# Designing a minibinder against ribosomal protein eS6

The target is small ribosomal subunit protein eS6: MAEFTVAVSDPEDGHTYQIDVDGQDANRFIGRELGDEVDGGAVGLDGYSLELTGGSDTSGRPMRPDVRGVTTKEIMSDGGVGFEPTTDGERKRITVRGREVSDDTRQINAKITARGSDDVADLLGDDDE

The binder's initial parent sequence is: RNFVMRVRGMEFQFPYFDMMMMYNYLKKGMYEYIDIMLEHLARQPDITFEEIKEVFLEFVRQQ

Computed backbone of the complex, before any changes:
């Protein structure tokens, strides 16, 4: 059974909302890819649309939009920005996760691309105790 | 919970989970994974890659 956290970013105010999903709500994300738009109803944001922008698997490997499928893949990297303290010119094989959401996903990063009529805070229920 | 930091007079919030994951990558010397995650975070809020990198570096300084 899939379960993961969806981090939804609201570009209007810079806030990120973390919603844990499991069961049928999580299943609405299975098979989607980075770059896809998803109905916000899966995270309680009825009327909203979200774009999947990133994510990571249960082993902490980040998802890449340029890698197809649900499996891991080794890619060759020629170094990172700003944190490459060591070997000049060396390419490094790193393992990344494909762009498709699966049971191996731990976190999905998404941003709001279309807004519904209700406020995000109201839909996510921050006024209930 | 979120790590909160003010950038350009605006308040930004980032998932603490992502910040800790990048910190663990940093401790293991896995810098390419940090860059990938910074790229993801820079797409979410209206913040640049260089700005989210500075947010992460401040997070690291506070650990």
């Amino acid at each position: 059974m899939a379960e993961f956290t969806v981090a939804v970013s609201d570009p209007e105010d810079g806030h990120t909302y973390q919603i844990d999903v499991d069961g049928q709500d999580a299943n609405r994300f299975i098979g989607r890819e980075l770059g896809d738009e998803v109905d916000g109803g899966a995270v309680g944001l009825d009327g909203y649309s979200l774009e999947l922008t990133g994510g990571s698997d249960t082993s902490g490997r980040p998802m890449r939009p340029d890698v197809r499928g649900v499996t891991t893949k080794e890619i060759m990297s020629d170094g990172g920005v700003g944190f490459e303290p060591t070997t000049d010119g060396e390419r490094k094989r790193i393992t990344v996760r494909g762009r498709e959401v699966s049971d191996d996903t731990r976190q999905i990063n998404a941003k709001i691309t279309a807004r519904g009529s209700d406020d995000v805070a109201d839909l996510l229920g921050d006024d209930d105790e | 919970r979120n790590f909160v930091m003010r950038v350009r007079g605006m308040e930004f919030q980032f998932p603490y989970f992502d910040m800790m994951m990048m910190y663990n990558y940093l401790k293991k010397g896995m810098y390419e994974y940090i860059d990938i995650m910074l790229e993801h975070l820079a797409r979410q809020p209206d913040i640049t890659f260089e700005e989210i990198k500075e947010v992460f570096l401040e997070f690291v300084r506070q650990q």

Every structure and every verdict on binding here comes from computation, not from laboratory measurement.

## The target's Phe83 loop and Gln107 strand

What happens when the binder's Phe56, in helix 3, mutates to Lys? The candidate is a poorer predicted binder, so the parent sequence stays. Phe56 rests against the target's Phe83, whereas the Lys version has no reliable placement on the target. A charged, flexible chain is probably a weak substitute for ring-against-ring packing.

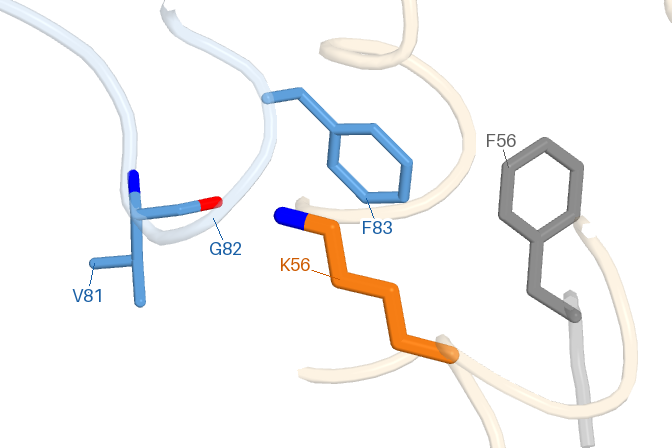
Phe56 to Lys overlaid on the parent's pose, with the old side chain gray, the new one orange, and target Val81, Gly82 and Phe83 blue. Only one of the repeated predictions is pictured each time, with dashes for its possible hydrogen bonds; the description keeps to bonds found in a majority of the models.

How does Phe49 to Tyr, in the same helix, fare? It gives a poorer predicted binder and is dropped. Phe49 lies against the target's Val81, and with Tyr the modelled complex becomes uncertain. The added hydroxyl may be costly to bury beside a nonpolar side chain.

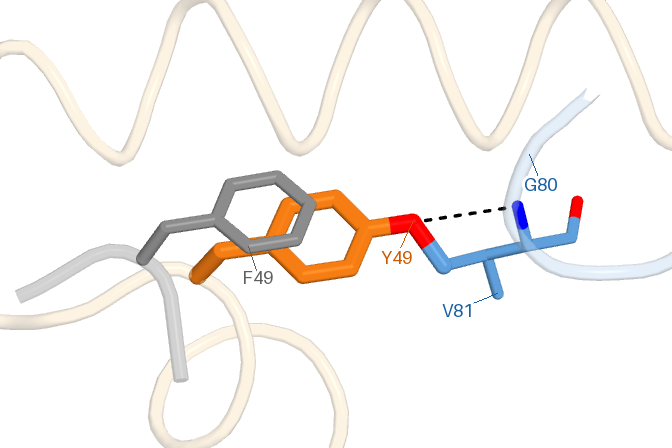
Phe49 to Tyr beside target Gly80 and Val81.

Over in helix 1, what does Phe17 to Asp do? Predicted binding is poorer. Phe17 leans on the target's Arg106 and Gln107. Although Asp could in principle pair with arginine, no dependable arrangement emerges, suggesting that the ring's broad surface matters more than an opposite charge.

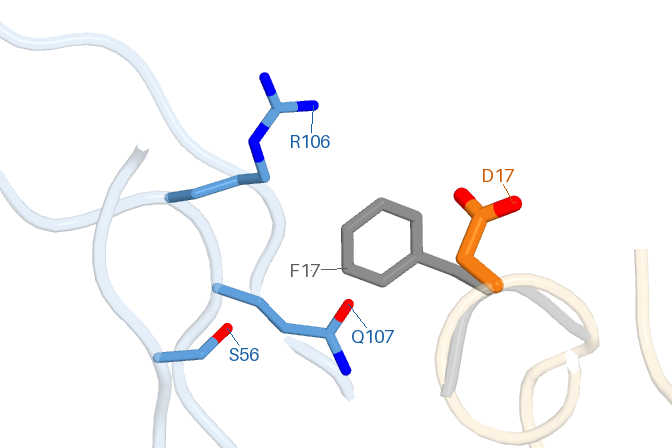
Phe17 to Asp overlaid on the parent's pose, near target Ser56, Arg106 and Gln107.

Back in helix 3, what comes of Phe56 to Val? This too is a poorer predicted binder, with no settled position on the target. Val is hydrophobic but short, and plausibly cannot cover the target's Phe83 as the original ring does.

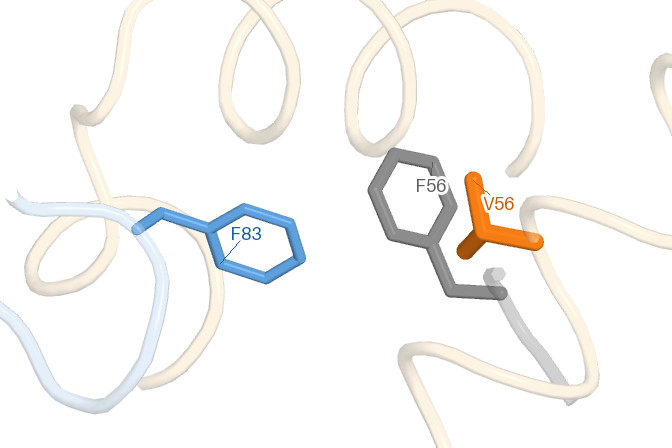
Phe56 to Val overlaid on the parent's pose, facing target Phe83.

And Phe56 to Asp? The result is a poorer predicted binder. Packing against the target's Phe83 gives way to a complex too uncertain to interpret. Taken together, Lys, Val and Asp suggest that this position needs both bulk and nonpolar character.

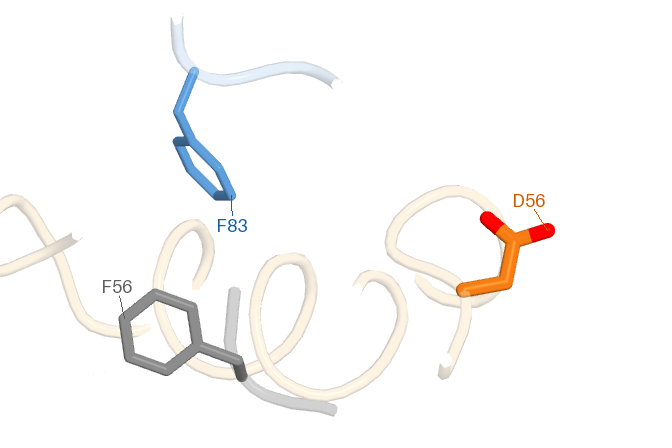
Phe56 to Asp overlaid on the parent's pose, facing target Phe83.

What about Phe17 to Asn in helix 1? The candidate is a poorer predicted binder, leaving the parent sequence unchanged. No trustworthy contacts replace the ring's packing on target Arg106 and Gln107. Because neutral Asn loses ground as Asp does, the missing ring is a likelier cause than charge.

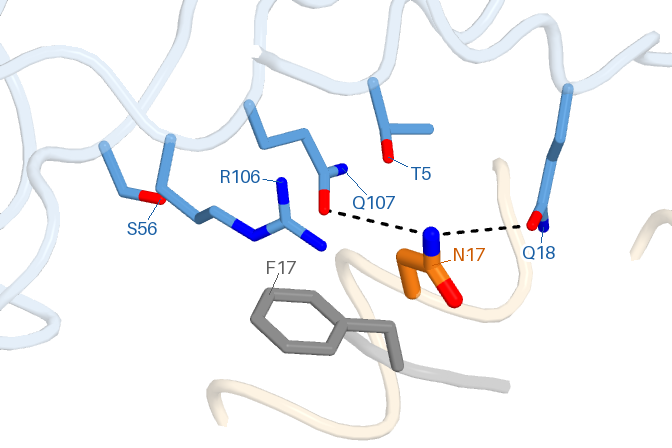
Phe17 to Asn among target Thr5, Gln18, Ser56, Arg106 and Gln107.

## Along the target's loops and strands

How does the binder respond to Asp35 to Leu in helix 2? It becomes a poorer predicted binder, and the mutation is discarded. Asp35 only grazes the target's Phe83, yet the Leu candidate cannot be placed with confidence. The parent's contacts do not explain this result.

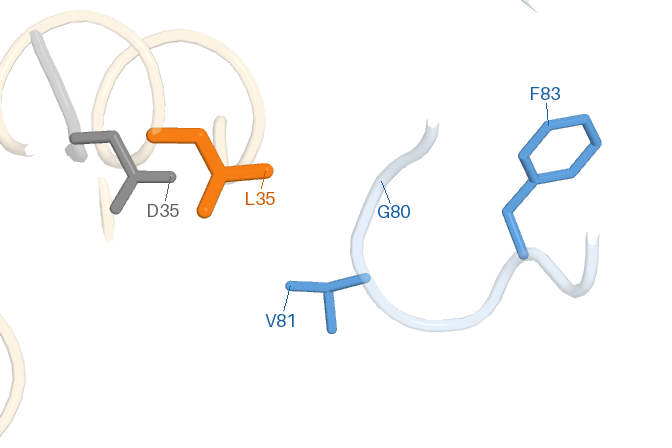
Asp35 to Leu beside target Gly80, Val81 and Phe83.

What follows from Pro15 to Asn in the binder's strand 2? Predicted binding is poorer, so Pro stays. Pro15 sits against the target's Thr16 and Gln18, while the Asn version has no clear binding mode. Proline restricts the backbone and offers a compact nonpolar surface, and either property may matter here.

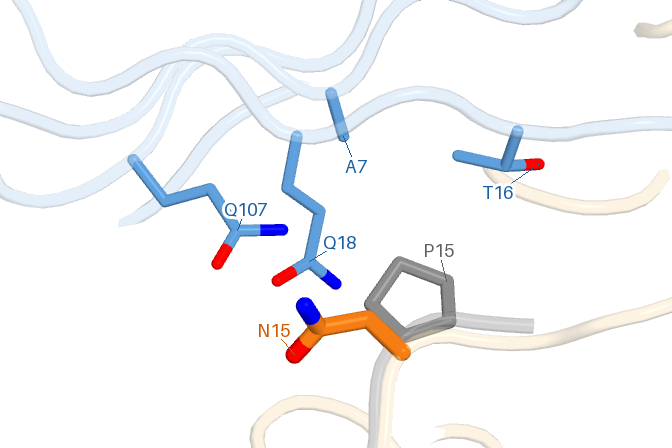
Pro15 to Asn overlaid on the parent's pose, near target Ala7, Thr16, Gln18 and Gln107.

Does Asp18 to Tyr, in helix 1, help or hurt? It makes a poorer predicted binder and is set aside. Asp18 hydrogen-bonds to the target's Gln107, and with Tyr the docking is unresolved. Tyr can form hydrogen bonds too, but its hydroxyl probably reaches too far to reproduce this one.

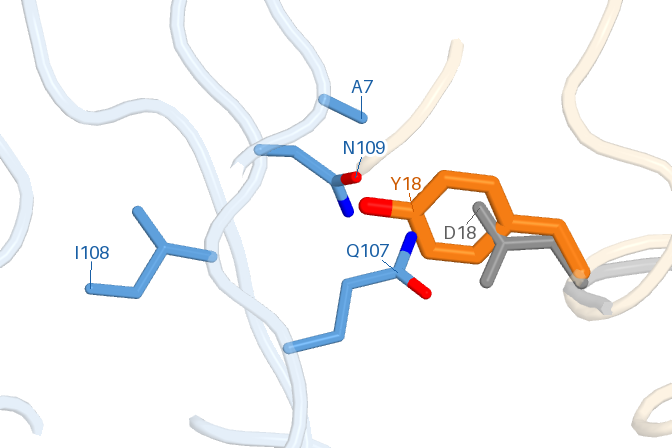
Asp18 to Tyr overlaid on the parent's pose, near target Ala7, Gln107, Ile108 and Asn109.

What is the effect of Tyr33 to Phe in helix 2? A poorer predicted binder results. Tyr33 nestles against the target's Pro62, Ile94 and Thr95 and hydrogen-bonds to the Thr95 backbone. Phe lacks only the hydroxyl, yet its complex is unreliable, which points to that bond as an anchor.

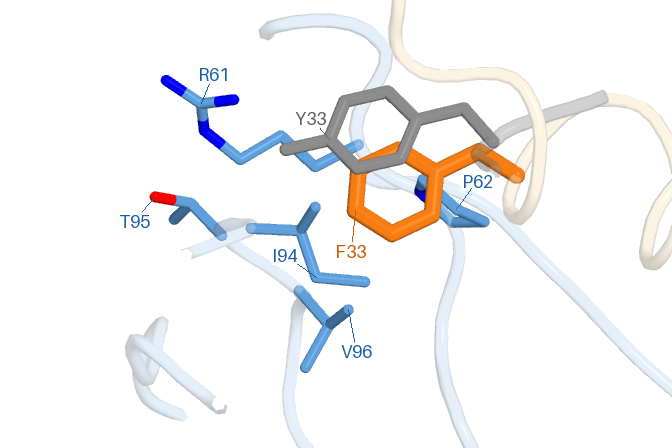
Tyr33 to Phe among target Arg61, Pro62, Ile94, Thr95 and Val96.

Where does Lys53 to Leu, in helix 3, lead? It leads to a poorer predicted binder, and the starting design remains the parent sequence. Lys53 lies along the target's Phe83, but the Leu candidate finds no convincing fit. Lysine's long hydrocarbon stem may pack in a way that branched Leu cannot, while leaving its charged tip in water.

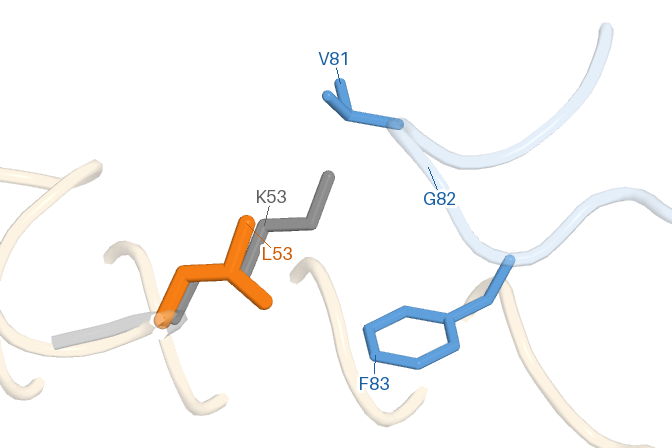
Lys53 to Leu overlaid on the parent's pose, beside target Val81, Gly82 and Phe83.

## The target's backbone at Gly54 and Met63

What does His40 to Val do in the binder's helix 2? The candidate is a poorer predicted binder and is not kept. His40 rests on the target's Gly54 and hydrogen-bonds to the backbone of Met63. Val's side chain cannot make such a bond, which may be why its placement is uncertain.

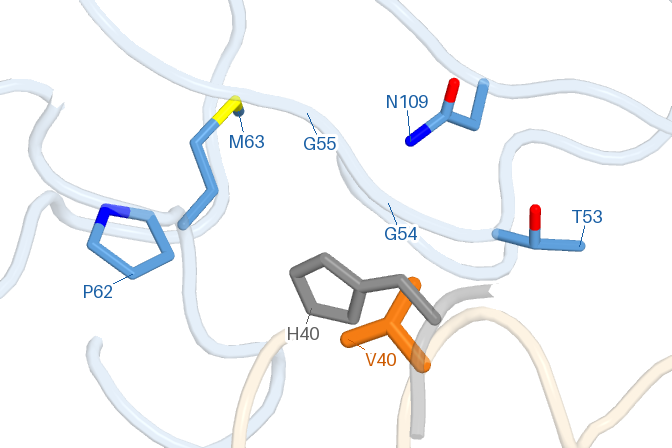
His40 to Val overlaid on the parent's pose, with target residues including Gly54, Pro62 and Met63.

How about His40 to Lys? Again predicted binding is poorer, and no well-defined complex preserves the contacts with target Gly54 and Met63. Lys can donate hydrogen bonds, so polarity alone seems insufficient; its length or charge may not suit the site.

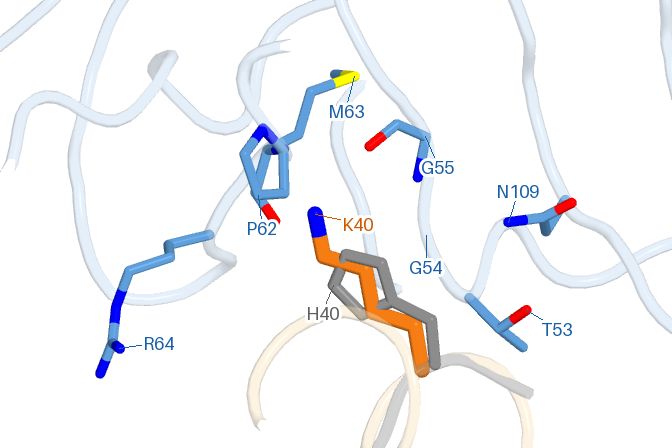
His40 to Lys overlaid on the parent's pose, with target residues including Gly54, Met63 and Arg64.

And His40 to Asn? This is a better predicted binder, and it becomes the parent sequence. Asn40 keeps both the packing on target Gly54 and the bond to the Met63 backbone. The site appears to favor a compact hydrogen-bond donor, which His and Asn supply and Val and Lys do not.

Elsewhere, the binder's Met10 now meets target Asp13, its Met37 meets target Pro62, and its Gln13 gains a hydrogen bond to the target's Thr16 backbone. Binder Arg43 loses its salt bridge to target Glu51, and binder Lys53 comes off target Phe83. The smaller Asn may let the whole binder settle differently, so the benefit need not be local.

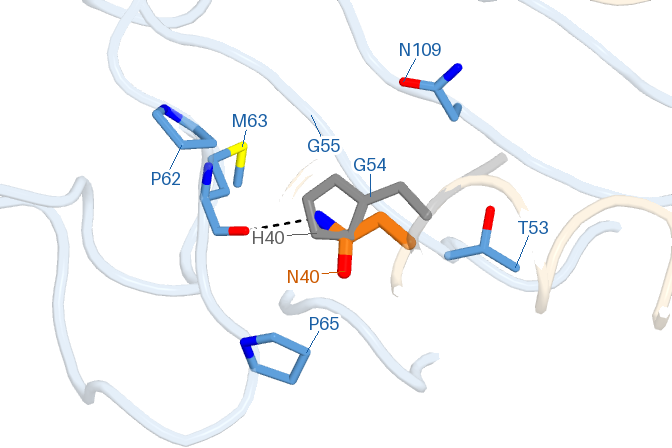
His40 to Asn with target residues including Gly54, Pro62, Met63 and Asn109.

## The target's hairpin from Ser9 to Thr16

With Asn40 in place, what does Phe12 to Tyr in strand 2 bring? The candidate is a comparable predicted binder, so the parent sequence keeps Phe. Phe12 sits against the target's Gly14, which Tyr only brushes, while the binder's Met21 gains contact with target Ser56. These shifts may offset each other, or both may matter little.

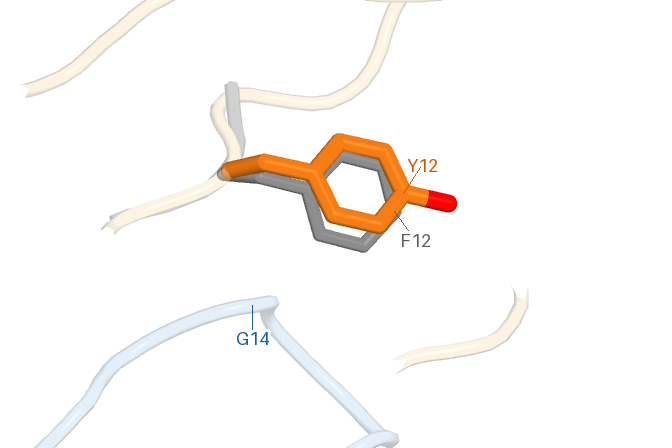
Phe12 to Tyr beside target Gly14.

What happens with Pro45 to Tyr, at the end of helix 2? The candidate is a far better predicted binder and takes over as the parent sequence. Pro45 has no consistent contact with the target, whereas Tyr45 presses against target Ser9 and hydrogen-bonds to Thr16. A long aromatic side chain with a polar tip seems well suited to reaching these small hydroxyl-bearing residues.

The binder's neighboring Gln44 also gains a hydrogen bond from its backbone to target Ser9 and packing against target Thr53, and binder Met21 picks up target Ser56. In exchange, the binder's Phe12, Pro15 and Arg43 lose their packing on target Gly14, Thr16 and Thr53, respectively. Removing proline may also relax the local backbone, an effect this mutation cannot separate from that of adding Tyr.

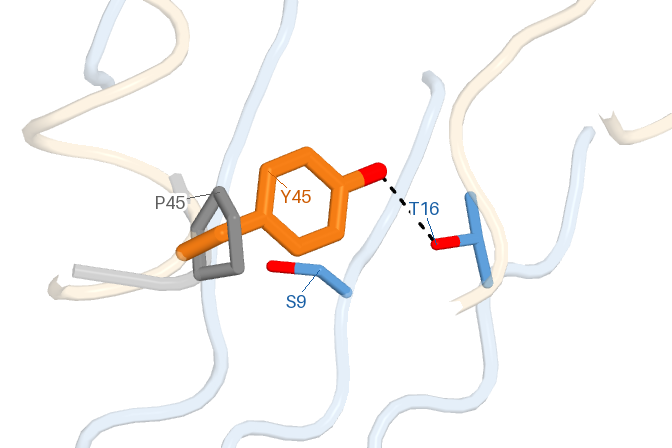
Pro45 to Tyr beside target Ser9 and Thr16.

## The whole interface

The best design carries His40 to Asn and Pro45 to Tyr and is a far better predicted binder than the starting design. Its sequence is: RNFVMRVRGMEFQFPYFDMMMMYNYLKKGMYEYIDIMLENLARQYDITFEEIKEVFLEFVRQQ

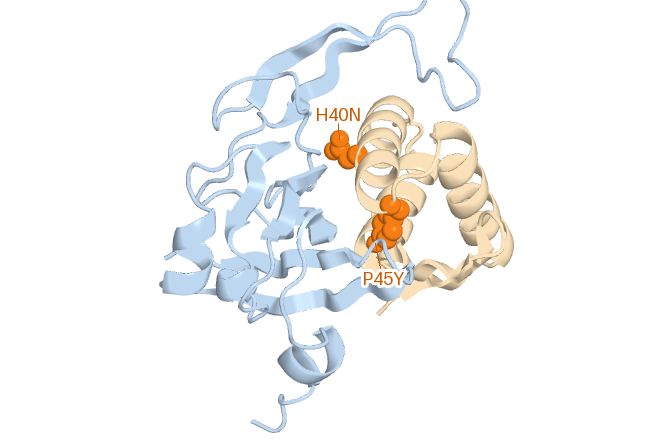
The final complex, with the target pale blue, the binder pale orange, and the changed side chains Asn40 and Tyr45 as orange spheres.

What does eS6 want from a binder? The predictions favor large nonpolar side chains around the target's Phe83, supplied in the confidently modelled final complex by the binder's Leu26, Tyr31, Ile34, Leu38, Phe56 and Leu57. They also favor keeping binder Asp35, Phe49 and Lys53 along the same loop, where Asp35 ends up hydrogen-bonded to the backbone of target Val81 and Gly82. Elsewhere they prefer the binder's aromatic Phe17 against target Arg106 and Gln107, and its rigid Pro15 in strand 2.

The favored polar contacts appear to depend on reach. Binder Tyr33 bonds to the target's Thr95 backbone, short Asp18 to target Gln107 and Asn109, and compact Asn40 to the target's Met63 backbone. Binder Gln44 and Tyr45 extend the interface over target Ser9, with the tyrosine also bonding to Thr16.

The predictions argue against small or charged replacements for binder Phe17 and Phe56, Leu at positions 35 and 53, bulky Tyr at 18, and Val or Lys at 40. Even a hydroxyl has to be judged by its site: it is favored on the ring at position 33, disfavored at 49, and makes little predicted difference at 12.